Biochemist: The target is a Rap1a immunity protein domain-containing protein from Vibrio agarilyticus: MLLMLSFSVQAEYTKDDESICVAGRTAAGLIMHYRQQGESAQDLFDYFGSVDVPKSVKSIYIKLVEQAYKLPKVSNLEYKEMAISQFEERTYALCKEQRSK

The starting binder is an antibody Fv, numbered sequentially along each chain: VH: QVQLVQSGAEVKKPGSSVKVSCKASGYTFDDLIINWVRQAPGQGLEWIGQIYVEYGWTNYNAKFQGRVTITVDKSTTTAYMELSSLRSEDTAVYFCAGGKNDYRTPYMAYWGQGTTVTVSS VL: DIQMTQSPSSLSASVGDRVTITCKASQDIGNYLAWYQQKPGKAPKFLIYYASNLQWGVPDRFSGSGSGTDFTLTISSLQPEDFATYFCQQHFSLRPTFGQGTKLEIK

Predicted complex (target, then binder):
């Protein structure tokens, strides 16, 4: 009698995944920082459109620009810092969750 | 403390290219932003561009877009600036200048000694 | 791009004088302003960040002030080593820009 064994390999969160998610958090911070300072969305699209990174990473950054410019620009400095921090941490948390599946 | 050491002086003909190197030491290379700044004889400082070493993100002064390429070699902790299609008005001292990897404060705390590039026919 | 305009373009002063150099931004840049000192034939030296904070090792006769569009660098009592060209630089926008420089000469 021959026993058939099947295994499923679950992807592990790697150092490369952490590096990607940290870079995403930093990009989110940069994007929201300049969004809150009044830079145009086009300036941010041009910045991240020209970076030398894989197309999949670049498309993530372009999506972050789109998301940031849907959020309001605030006038109070403390609220600006909160908006930046929240956008950074949301980006990192989603990246980490997505890459841990 | 960060030390930046640049390659030696260059004499170039119009239409050619120059590639200046900037070797960093005394700090984690990935944690740097490397800027390139030039100064024509008797003139002020002109920002050329920068690179976030860890991420490879480049940002260029529009004046130089299309003629400048900034790169890094992490294995040698060296940054490079290549300027193509040289003209006489590109004659200047070219500096690399470093700061911490912080998008809010990309000020230039550490400076290389400068590289003189002379473009003459 | 954000234009940075320094005044004066040059000035003459004596050792011991109090000197003020101004820098104006074409738009509100908060406190995202740095100052540099450059001696002939040398690389610029970083002096001040966030408009008013002295970099490690900078003598306390140097001070910076201002926010928004108007900034000053003050040297309270000039020393012989302070004769140089001074530059302001904004890092508020994606593209940093320098002032044209102020040359401080011995009288």
């Amino acid at each position: 009698m021959l026993l058939m064994l099947s295994f499923s390999v679950q992807a592990e969160y790697t150092k490369d995944d952490e590096s990607i998610c940290v870079a995403g958090r930093t990009a989110a911070g940069l994007i929201m920082h300049y969004r809150q300072q009044g830079e145009s969305a086009q300036d941010l699209f041009d910045y991240f459109g020209s970076v030398d990174v894989p197309k999949s990473v670049k498309s993530i950054y372009i999506k972050l620009v789109e998301q940031a410019y849907k959020l309001p620009k605030v006038s109070n400095l403390e609220y600006k810092e909160m908006a930046i921090s929240q956008f950074e941490e949301r980006t990192y948390a989603l990246c980490k969750e997505q890459r841990s599946k | 403390q960060v030390q930046l050491v640049q390659s030696g002086a260059e004499v170039k003909k119009p239409g050619s290219s120059v590639k200046v190197s900037c070797k960093a030491s005394g700090y984690t290379f990935d944690d740097l932003i490397i800027n390139w700044v030039r100064q024509a004889p008797g003139q002020g400082l002109e920002w050329i561009g920068q690179i976030y070493v860890e991420y490879g993100w480049t940002n260029y002064n529009a004046k130089f877009q299309g003629r400048v390429t900034i790169t890094v070699d992490k294995s040698t902790t060296t940054a490079y600036m290549e300027l193509s299609s040289l003209r006489s008005e590109d004659t200047a001292v070219y500096f690399c200048a470093g700061g911490k990897n912080d998008y809010r404060t990309p000020y230039m705390a550490y400076w290389g000694q400068g590289t003189t590039v002379t473009v003459s026919s | 791009d954000i234009q940075m305009t320094q005044s004066p373009s040059s000035l003459s002063a004596s050792v011991g004088d109090r000197v003020t150099i101004t820098c104006k931004a074409s738009q509100d840049i908060g406190n995202y302003l740095a100052w540099y000192q450059q001696k002939p034939g040398k690389a610029p030296k970083f002096l001040i960040y966030y408009a008013s904070n002295l970099q490690w090792g900078v003598p306390d006769r140097f001070s910076g002030s201002g926010s928004g569009t108007d900034f000053t660098l003050t040297i309270s009592s000039l020393q012989p080593e302070d004769f140089a060209t001074y530059f302001c630089q904004q890092h508020f926008s994606l593209r940093p820009t320098f002032g044209q420089g102020t040359k401080l000469e011995i009288k």

Where do they meet?

Structural biologist: On a mostly helical target surface, where L30, Y34, Y47 and F48 are accompanied by polar Q37 and acidic E39, D43 and E88. I call binder residues heavy or light. Every structure and outcome here comes from computation, with no assay behind it. Each variant is compared with the parent, the best design so far.

Biochemist: Light L94 lies against target Y34, E39, D43 and Y47. Would you expect L94A to destabilise the complex?

Structural biologist: Yes, it is predicted to be greatly destabilised, and no reliable binding mode emerges. Alanine is probably too short to reach the target's tyrosines.

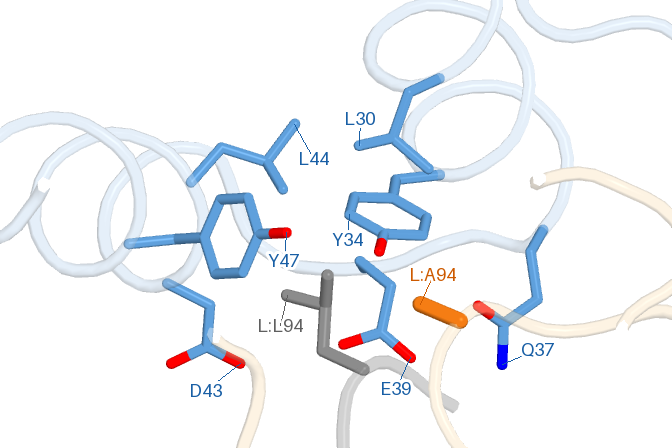
Light L94A (old side chain gray, new orange), with target L30, Y34, Y47 and neighbours in blue. Throughout, dashed lines are the polar contacts of just the one model drawn; the description keeps to bonds found in a majority of the models.

Biochemist: Heavy W57 meets target T26, A27, L30, Y47, F48, V51 and Y61. Heavy Y103 touches target G29, L30 and H33 and hydrogen-bonds to E88. Is binding gained or reduced with W57I+Y103T?

Structural biologist: Predicted binding is sharply reduced, and the binder's placement is uncertain. Two smaller side chains plausibly leave gaps, though their effects can't be separated.

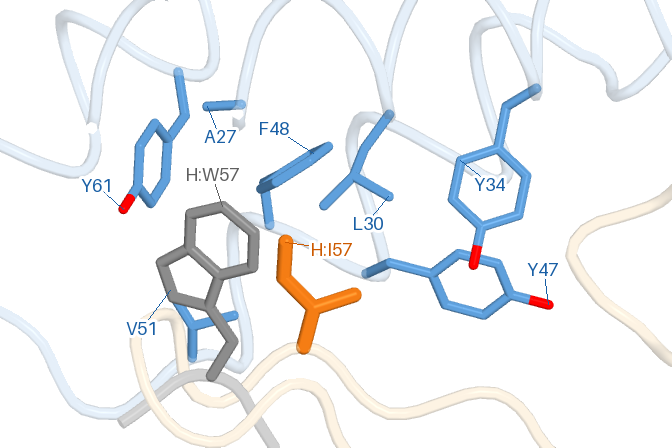
Heavy W57I beside target Y47, F48, V51 and Y61.

Biochemist: Does light L94N, replacing the leucine against target Y34 and Y47, bring stronger binding than the parent's?

Structural biologist: No, modelled binding weakens greatly, with no dependable pose. Asparagine is near leucine's size but polar, so the position seems to need hydrophobic character.

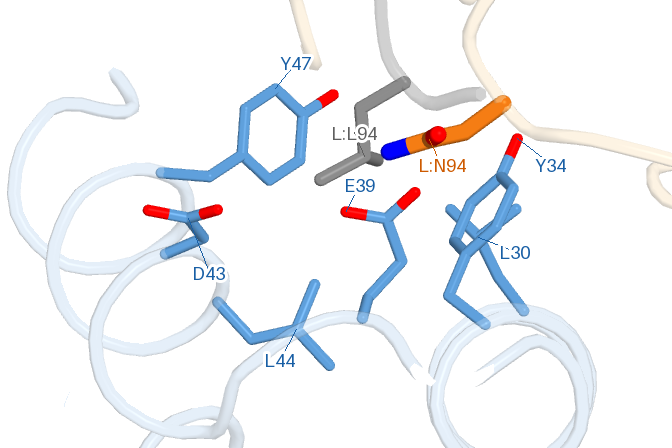
Light L94N among target Y34, E39, D43 and Y47.

Biochemist: Heavy Y55 rests on target A23 and T26, hydrogen-bonding to the latter, while heavy T58 grazes target Y47 and S50. Does Y55D+T58V impair binding?

Structural biologist: Yes, severely in the prediction, which leaves the interface unresolved. I suspect the lost ring and hydrogen bond, but the valine may contribute.

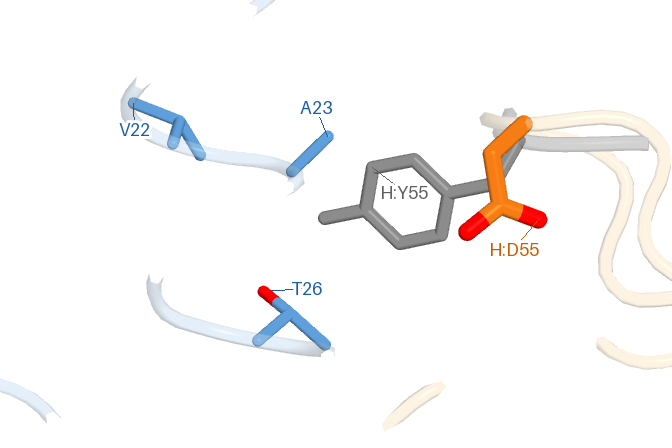
Heavy Y55D, overlaid on the parent's pose, near target V22, A23 and T26.

Biochemist: Light Y32 contacts target H33. Does Y32R disrupt association?

Structural biologist: Yes, computed association is weaker. The arginine forms a salt bridge to target E81, and heavy R104 gains one to target E88. Heavy Y103 meanwhile trades target H33 for T26. The new charge pairs apparently don't repay the lost packing around that histidine.

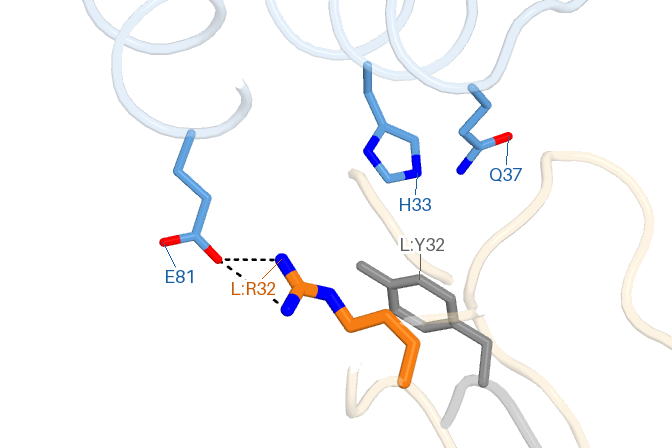
Light Y32R with target H33, Q37 and E81.

Biochemist: Heavy R104 only brushes target H33 and I84. Would you expect R104N to destabilise the complex?

Structural biologist: Yes, a large destabilisation is predicted, with no convincing pose. Those faint contacts don't explain it; perhaps the positive charge matters near the target's glutamates.

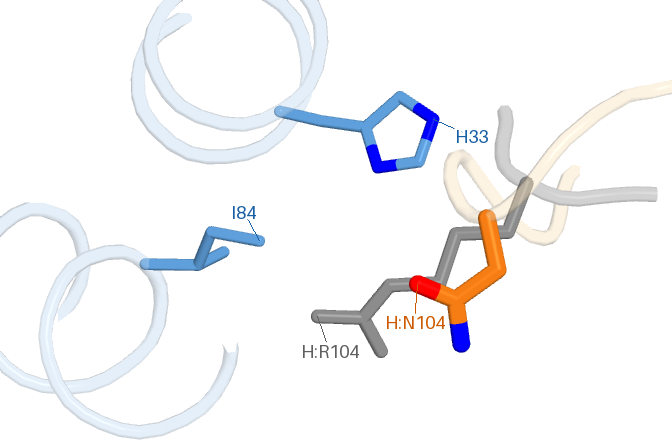
Heavy R104N beside target H33 and I84.

Biochemist: Heavy T58 skims target Y47 and S50, as heavy R104 does target H33 and I84. Is binding gained or reduced with T58W+R104L?

Structural biologist: Much reduced, by prediction, and the new contacts are uncertain. Losing the charge could again be responsible, or the tryptophan may not fit.

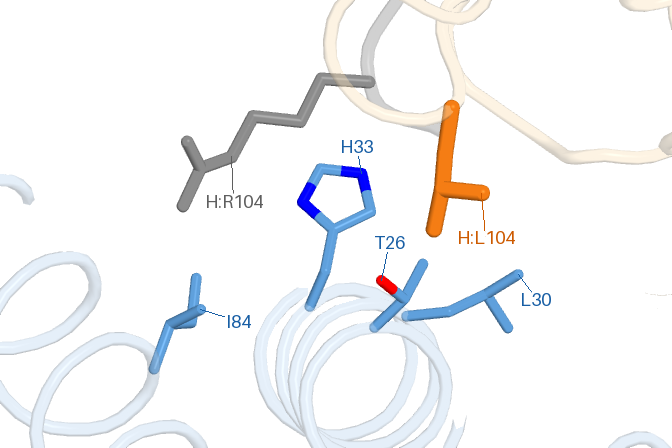
Heavy R104L, overlaid on the parent's pose, near target L30, H33 and I84.

Biochemist: Heavy W57M+R104L replaces that arginine and the tryptophan against target Y47, F48 and Y61. Does it bind more strongly than the parent?

Structural biologist: No, expected binding is far weaker, without a trustworthy pose. Flexible methionine probably can't reproduce a broad, flat ring, although the arginine's loss confounds this.

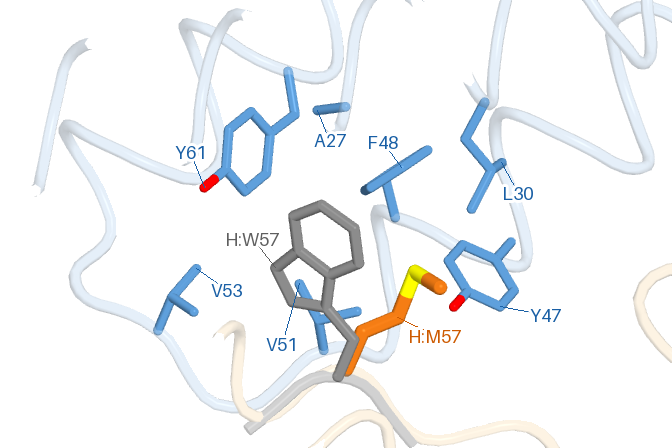
Heavy W57M, overlaid on the parent's pose, among target Y47, F48 and Y61.

Biochemist: Heavy Y103 engages target G29, L30, H33 and E88. Light F92 touches target Q37 and hydrogen-bonds to it through its backbone. Does heavy Y103R + light F92H impair binding?

Structural biologist: No, it improves predicted binding and becomes the parent. Light H92 still lies against target Q37, while heavy R103 has no lasting contact. Histidine may suit the polar glutamine, or arginine the acidic surroundings; neither swap is isolated.

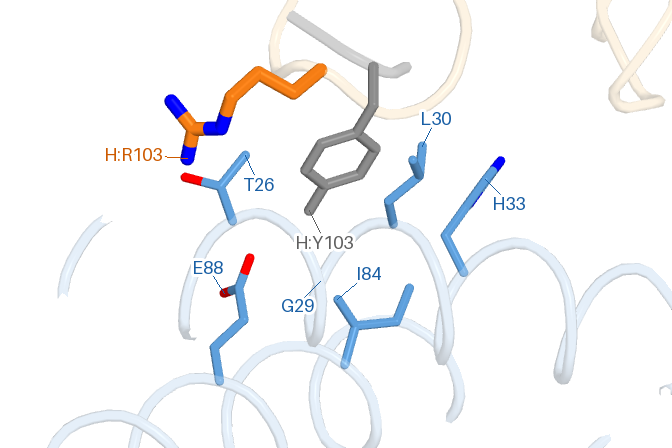
Heavy Y103R with target G29, L30, H33 and E88.

Biochemist: Heavy Y52 covers target L30, and heavy W57 sits against the target's Y47, F48 and Y61 cluster. Does Y52Q+W57R disrupt association?

Structural biologist: Yes, modelled association is badly disrupted, and no clear arrangement emerges. Polar and charged replacements probably match this hydrophobic patch poorly.

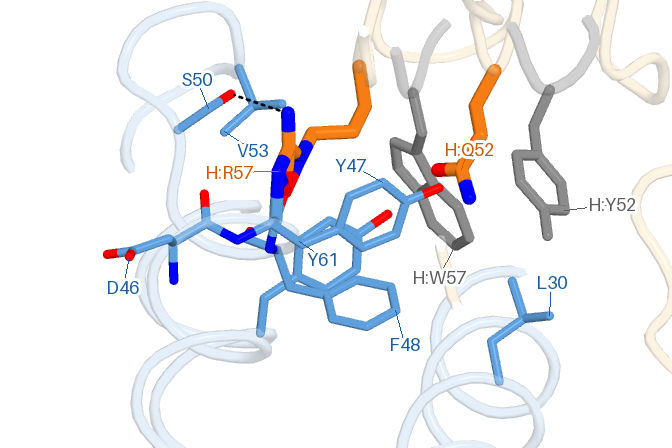
Heavy Y52Q+W57R near target L30, Y47, F48 and Y61.

Biochemist: Heavy Y55 still meets target A23 and T26, while heavy R103 has no regular partner. Would you expect Y55D+R103A to destabilise the complex?

Structural biologist: Yes, the computed complex is much less stable, its geometry uncertain. Both variants containing heavy Y55D fare badly, which implicates the tyrosine's loss without isolating it.

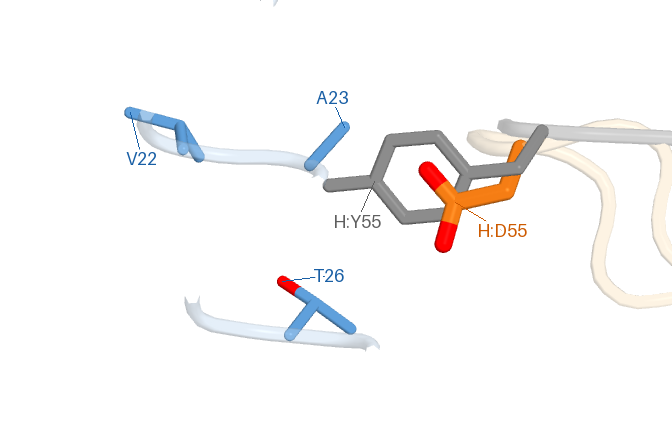
Heavy Y55D, superimposed on the parent's pose, beside target V22, A23 and T26.

Biochemist: Heavy R103E + light L94F changes that unpaired arginine and the leucine against target Y34, E39, D43 and Y47. Is binding gained or reduced?

Structural biologist: Greatly reduced in the prediction. Light F94 touches target Y34, D43, L44 and Y47 but loses E39, and heavy E103 finds no stable partner. Repulsion from the target's glutamates or an awkwardly large ring could be responsible.

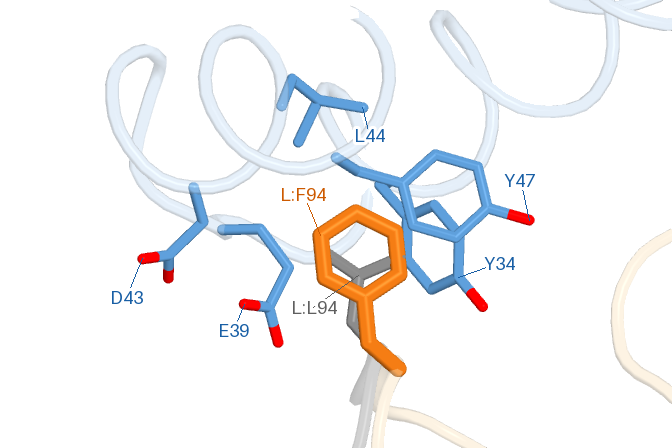
Light L94F among target Y34, E39, D43, L44 and Y47.

Biochemist: In this parent, heavy R104 contacts target H33 and I84, makes a backbone hydrogen bond to Y34, and forms salt bridges with E81 and E88. Does R104K bring stronger binding?

Structural biologist: No; predicted binding roughly matches the parent, which stays. Lysine keeps only the bridge to target E81. Set beside the asparagine and leucine variants, this suggests that positive charge is the main requirement.

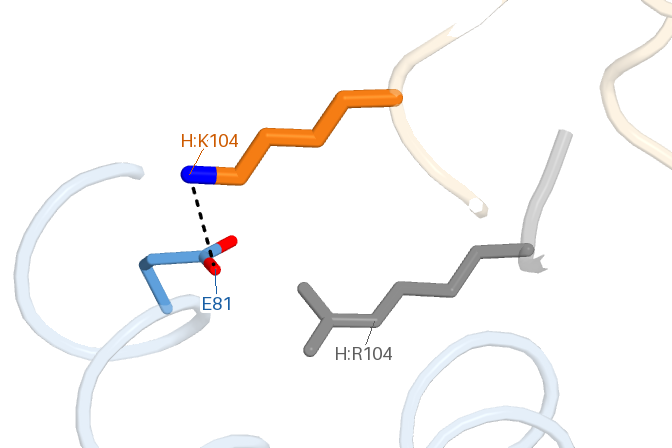
Heavy R104K with target E81, the parent overlaid on the variant's pose.

Biochemist: Heavy R103 remains unengaged, and light Y32 touches target H33 and Q37. Does heavy R103Y + light Y32M impair binding?

Structural biologist: No, computed binding improves, making this the parent, with light H92 retained. The restored tyrosine regains target G29, L30, H33 and the hydrogen bond to E88, while light M32 rests on target Q37. The recovered packing plausibly helps, but the methionine's share is unknown.

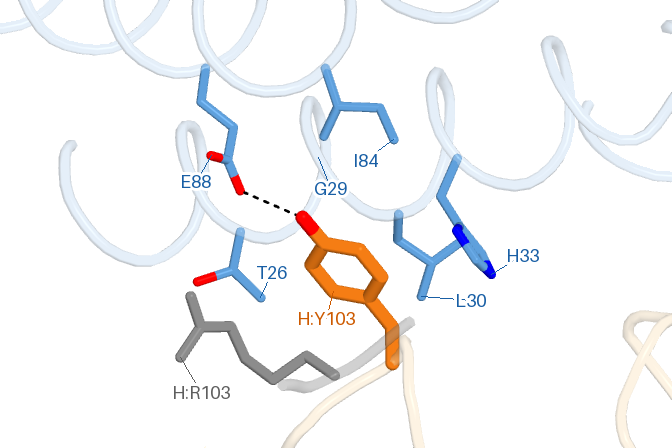
Heavy R103Y with target G29, L30, H33 and E88.

Biochemist: Heavy N59 leans on target Y47. Does N59S disrupt association?

Structural biologist: No, modelled association is essentially unaffected, and the parent stays. Serine touches the same tyrosine, so the amide seems dispensable.

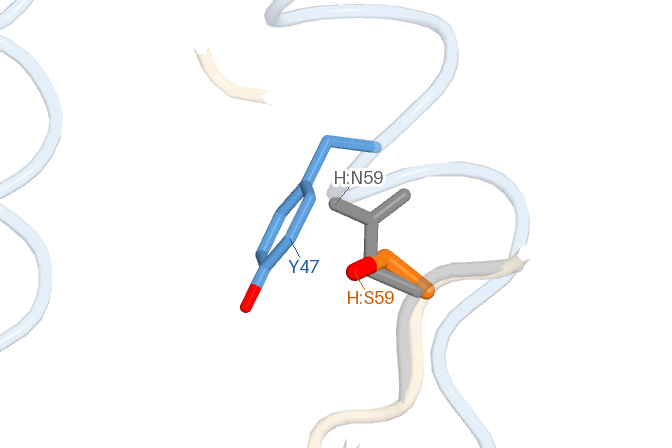
Heavy N59S beside target Y47.

Biochemist: At that same contact with target Y47, would you expect heavy N59W to destabilise the complex?

Structural biologist: No, the complex is predicted to be stabilised, and the swap is kept. Tryptophan holds target Y47 and also reaches D46, probably covering surface that asparagine and serine leave open.

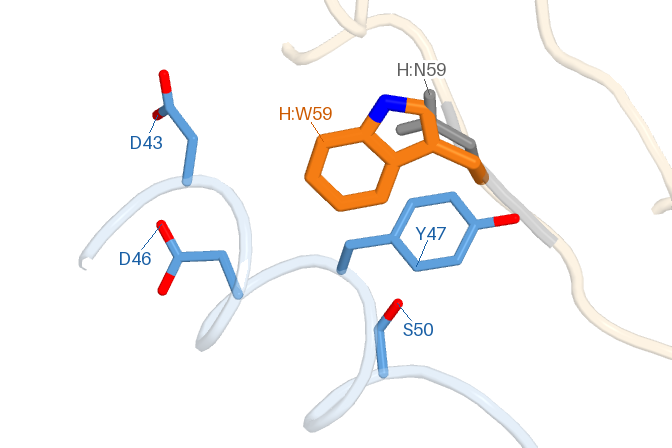
Heavy N59W near target D43, D46, Y47 and S50.

Biochemist: Heavy W57 now contacts target T26, A27, Y47, F48, V51 and Y61, and heavy T58 just reaches target S50 and V51. Is binding gained or reduced with W57F+T58I?

Structural biologist: Expected binding falls steeply, with no reliable placement. Phenylalanine may be too small despite being aromatic, though isoleucine could also disturb the loop.

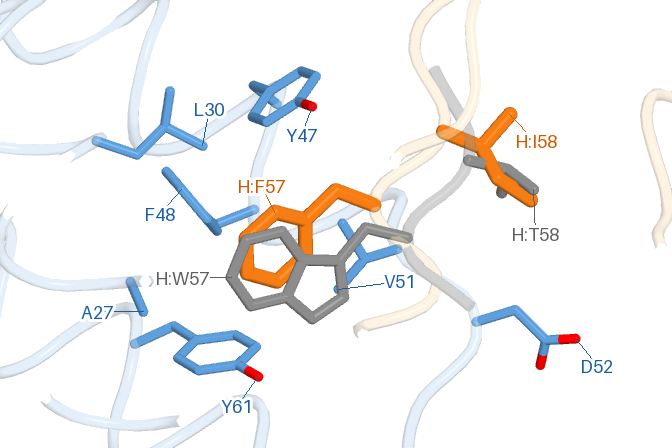
Heavy W57F+T58I near target Y47, F48, V51 and Y61.

Biochemist: Heavy W57F + light M32A changes the same tryptophan and the methionine against target Q37. Does it bind more strongly than the parent?

Structural biologist: No, predicted binding is far weaker, and the contacts can't be trusted. Either swap could cost packing, but every variant lacking heavy W57 fares badly.

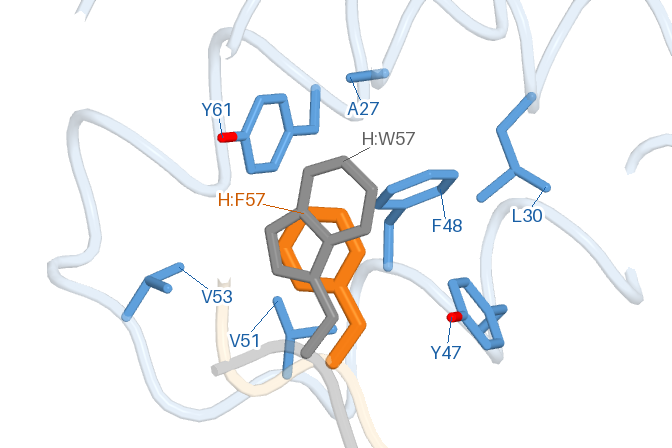
Heavy W57F among target A27, Y47, F48 and Y61.

Biochemist: Which design is best overall?

Structural biologist: The one carrying heavy N59W and light Y32M+F92H, with heavy Y103 restored. It has a confidently modelled interface and far better predicted binding than the start: VH: QVQLVQSGAEVKKPGSSVKVSCKASGYTFDDLIINWVRQAPGQGLEWIGQIYVEYGWTWYNAKFQGRVTITVDKSTTTAYMELSSLRSEDTAVYFCAGGKNDYRTPYMAYWGQGTTVTVSS VL: DIQMTQSPSSLSASVGDRVTITCKASQDIGNMLAWYQQKPGKAPKFLIYYASNLQWGVPDRFSGSGSGTDFTLTISSLQPEDFATYFCQQHHSLRPTFGQGTKLEIK

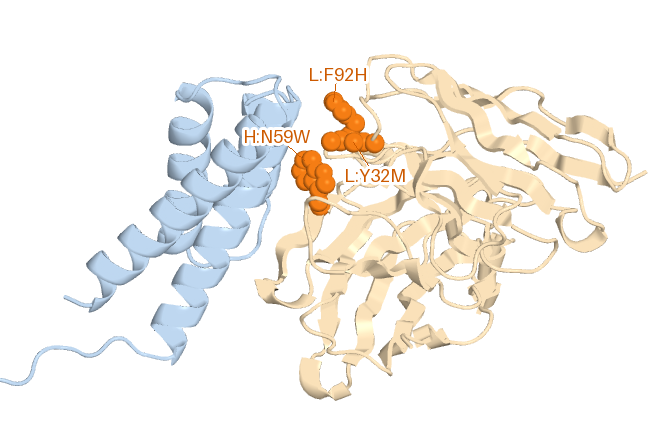
The final complex, target pale blue and binder pale orange, with heavy W59, light M32 and light H92 as orange spheres.

Biochemist: What does this target want from a binder?

Structural biologist: The predictions favor broad aromatic coverage: heavy W57 against target Y47, F48 and Y61, heavy W59 against target D46 and Y47, and tyrosines at heavy 52, 55 and 103 along the target's A23 to H33 stretch. Of these, only heavy 59 is examined by single swaps.

They also favor a medium-sized hydrophobic residue, leucine, at light 94, and a positive charge at heavy 104 facing target E81. Light M32 and H92 meet target Q37, the histidine with hydrogen bonds too, though each arrives with another swap.

They argue against a small or polar residue at light 94, a neutral one at heavy 104, and arginine at light 32. On the less direct evidence of paired swaps, they also discourage replacing heavy W57 or putting acidic residues at heavy 55 or 103.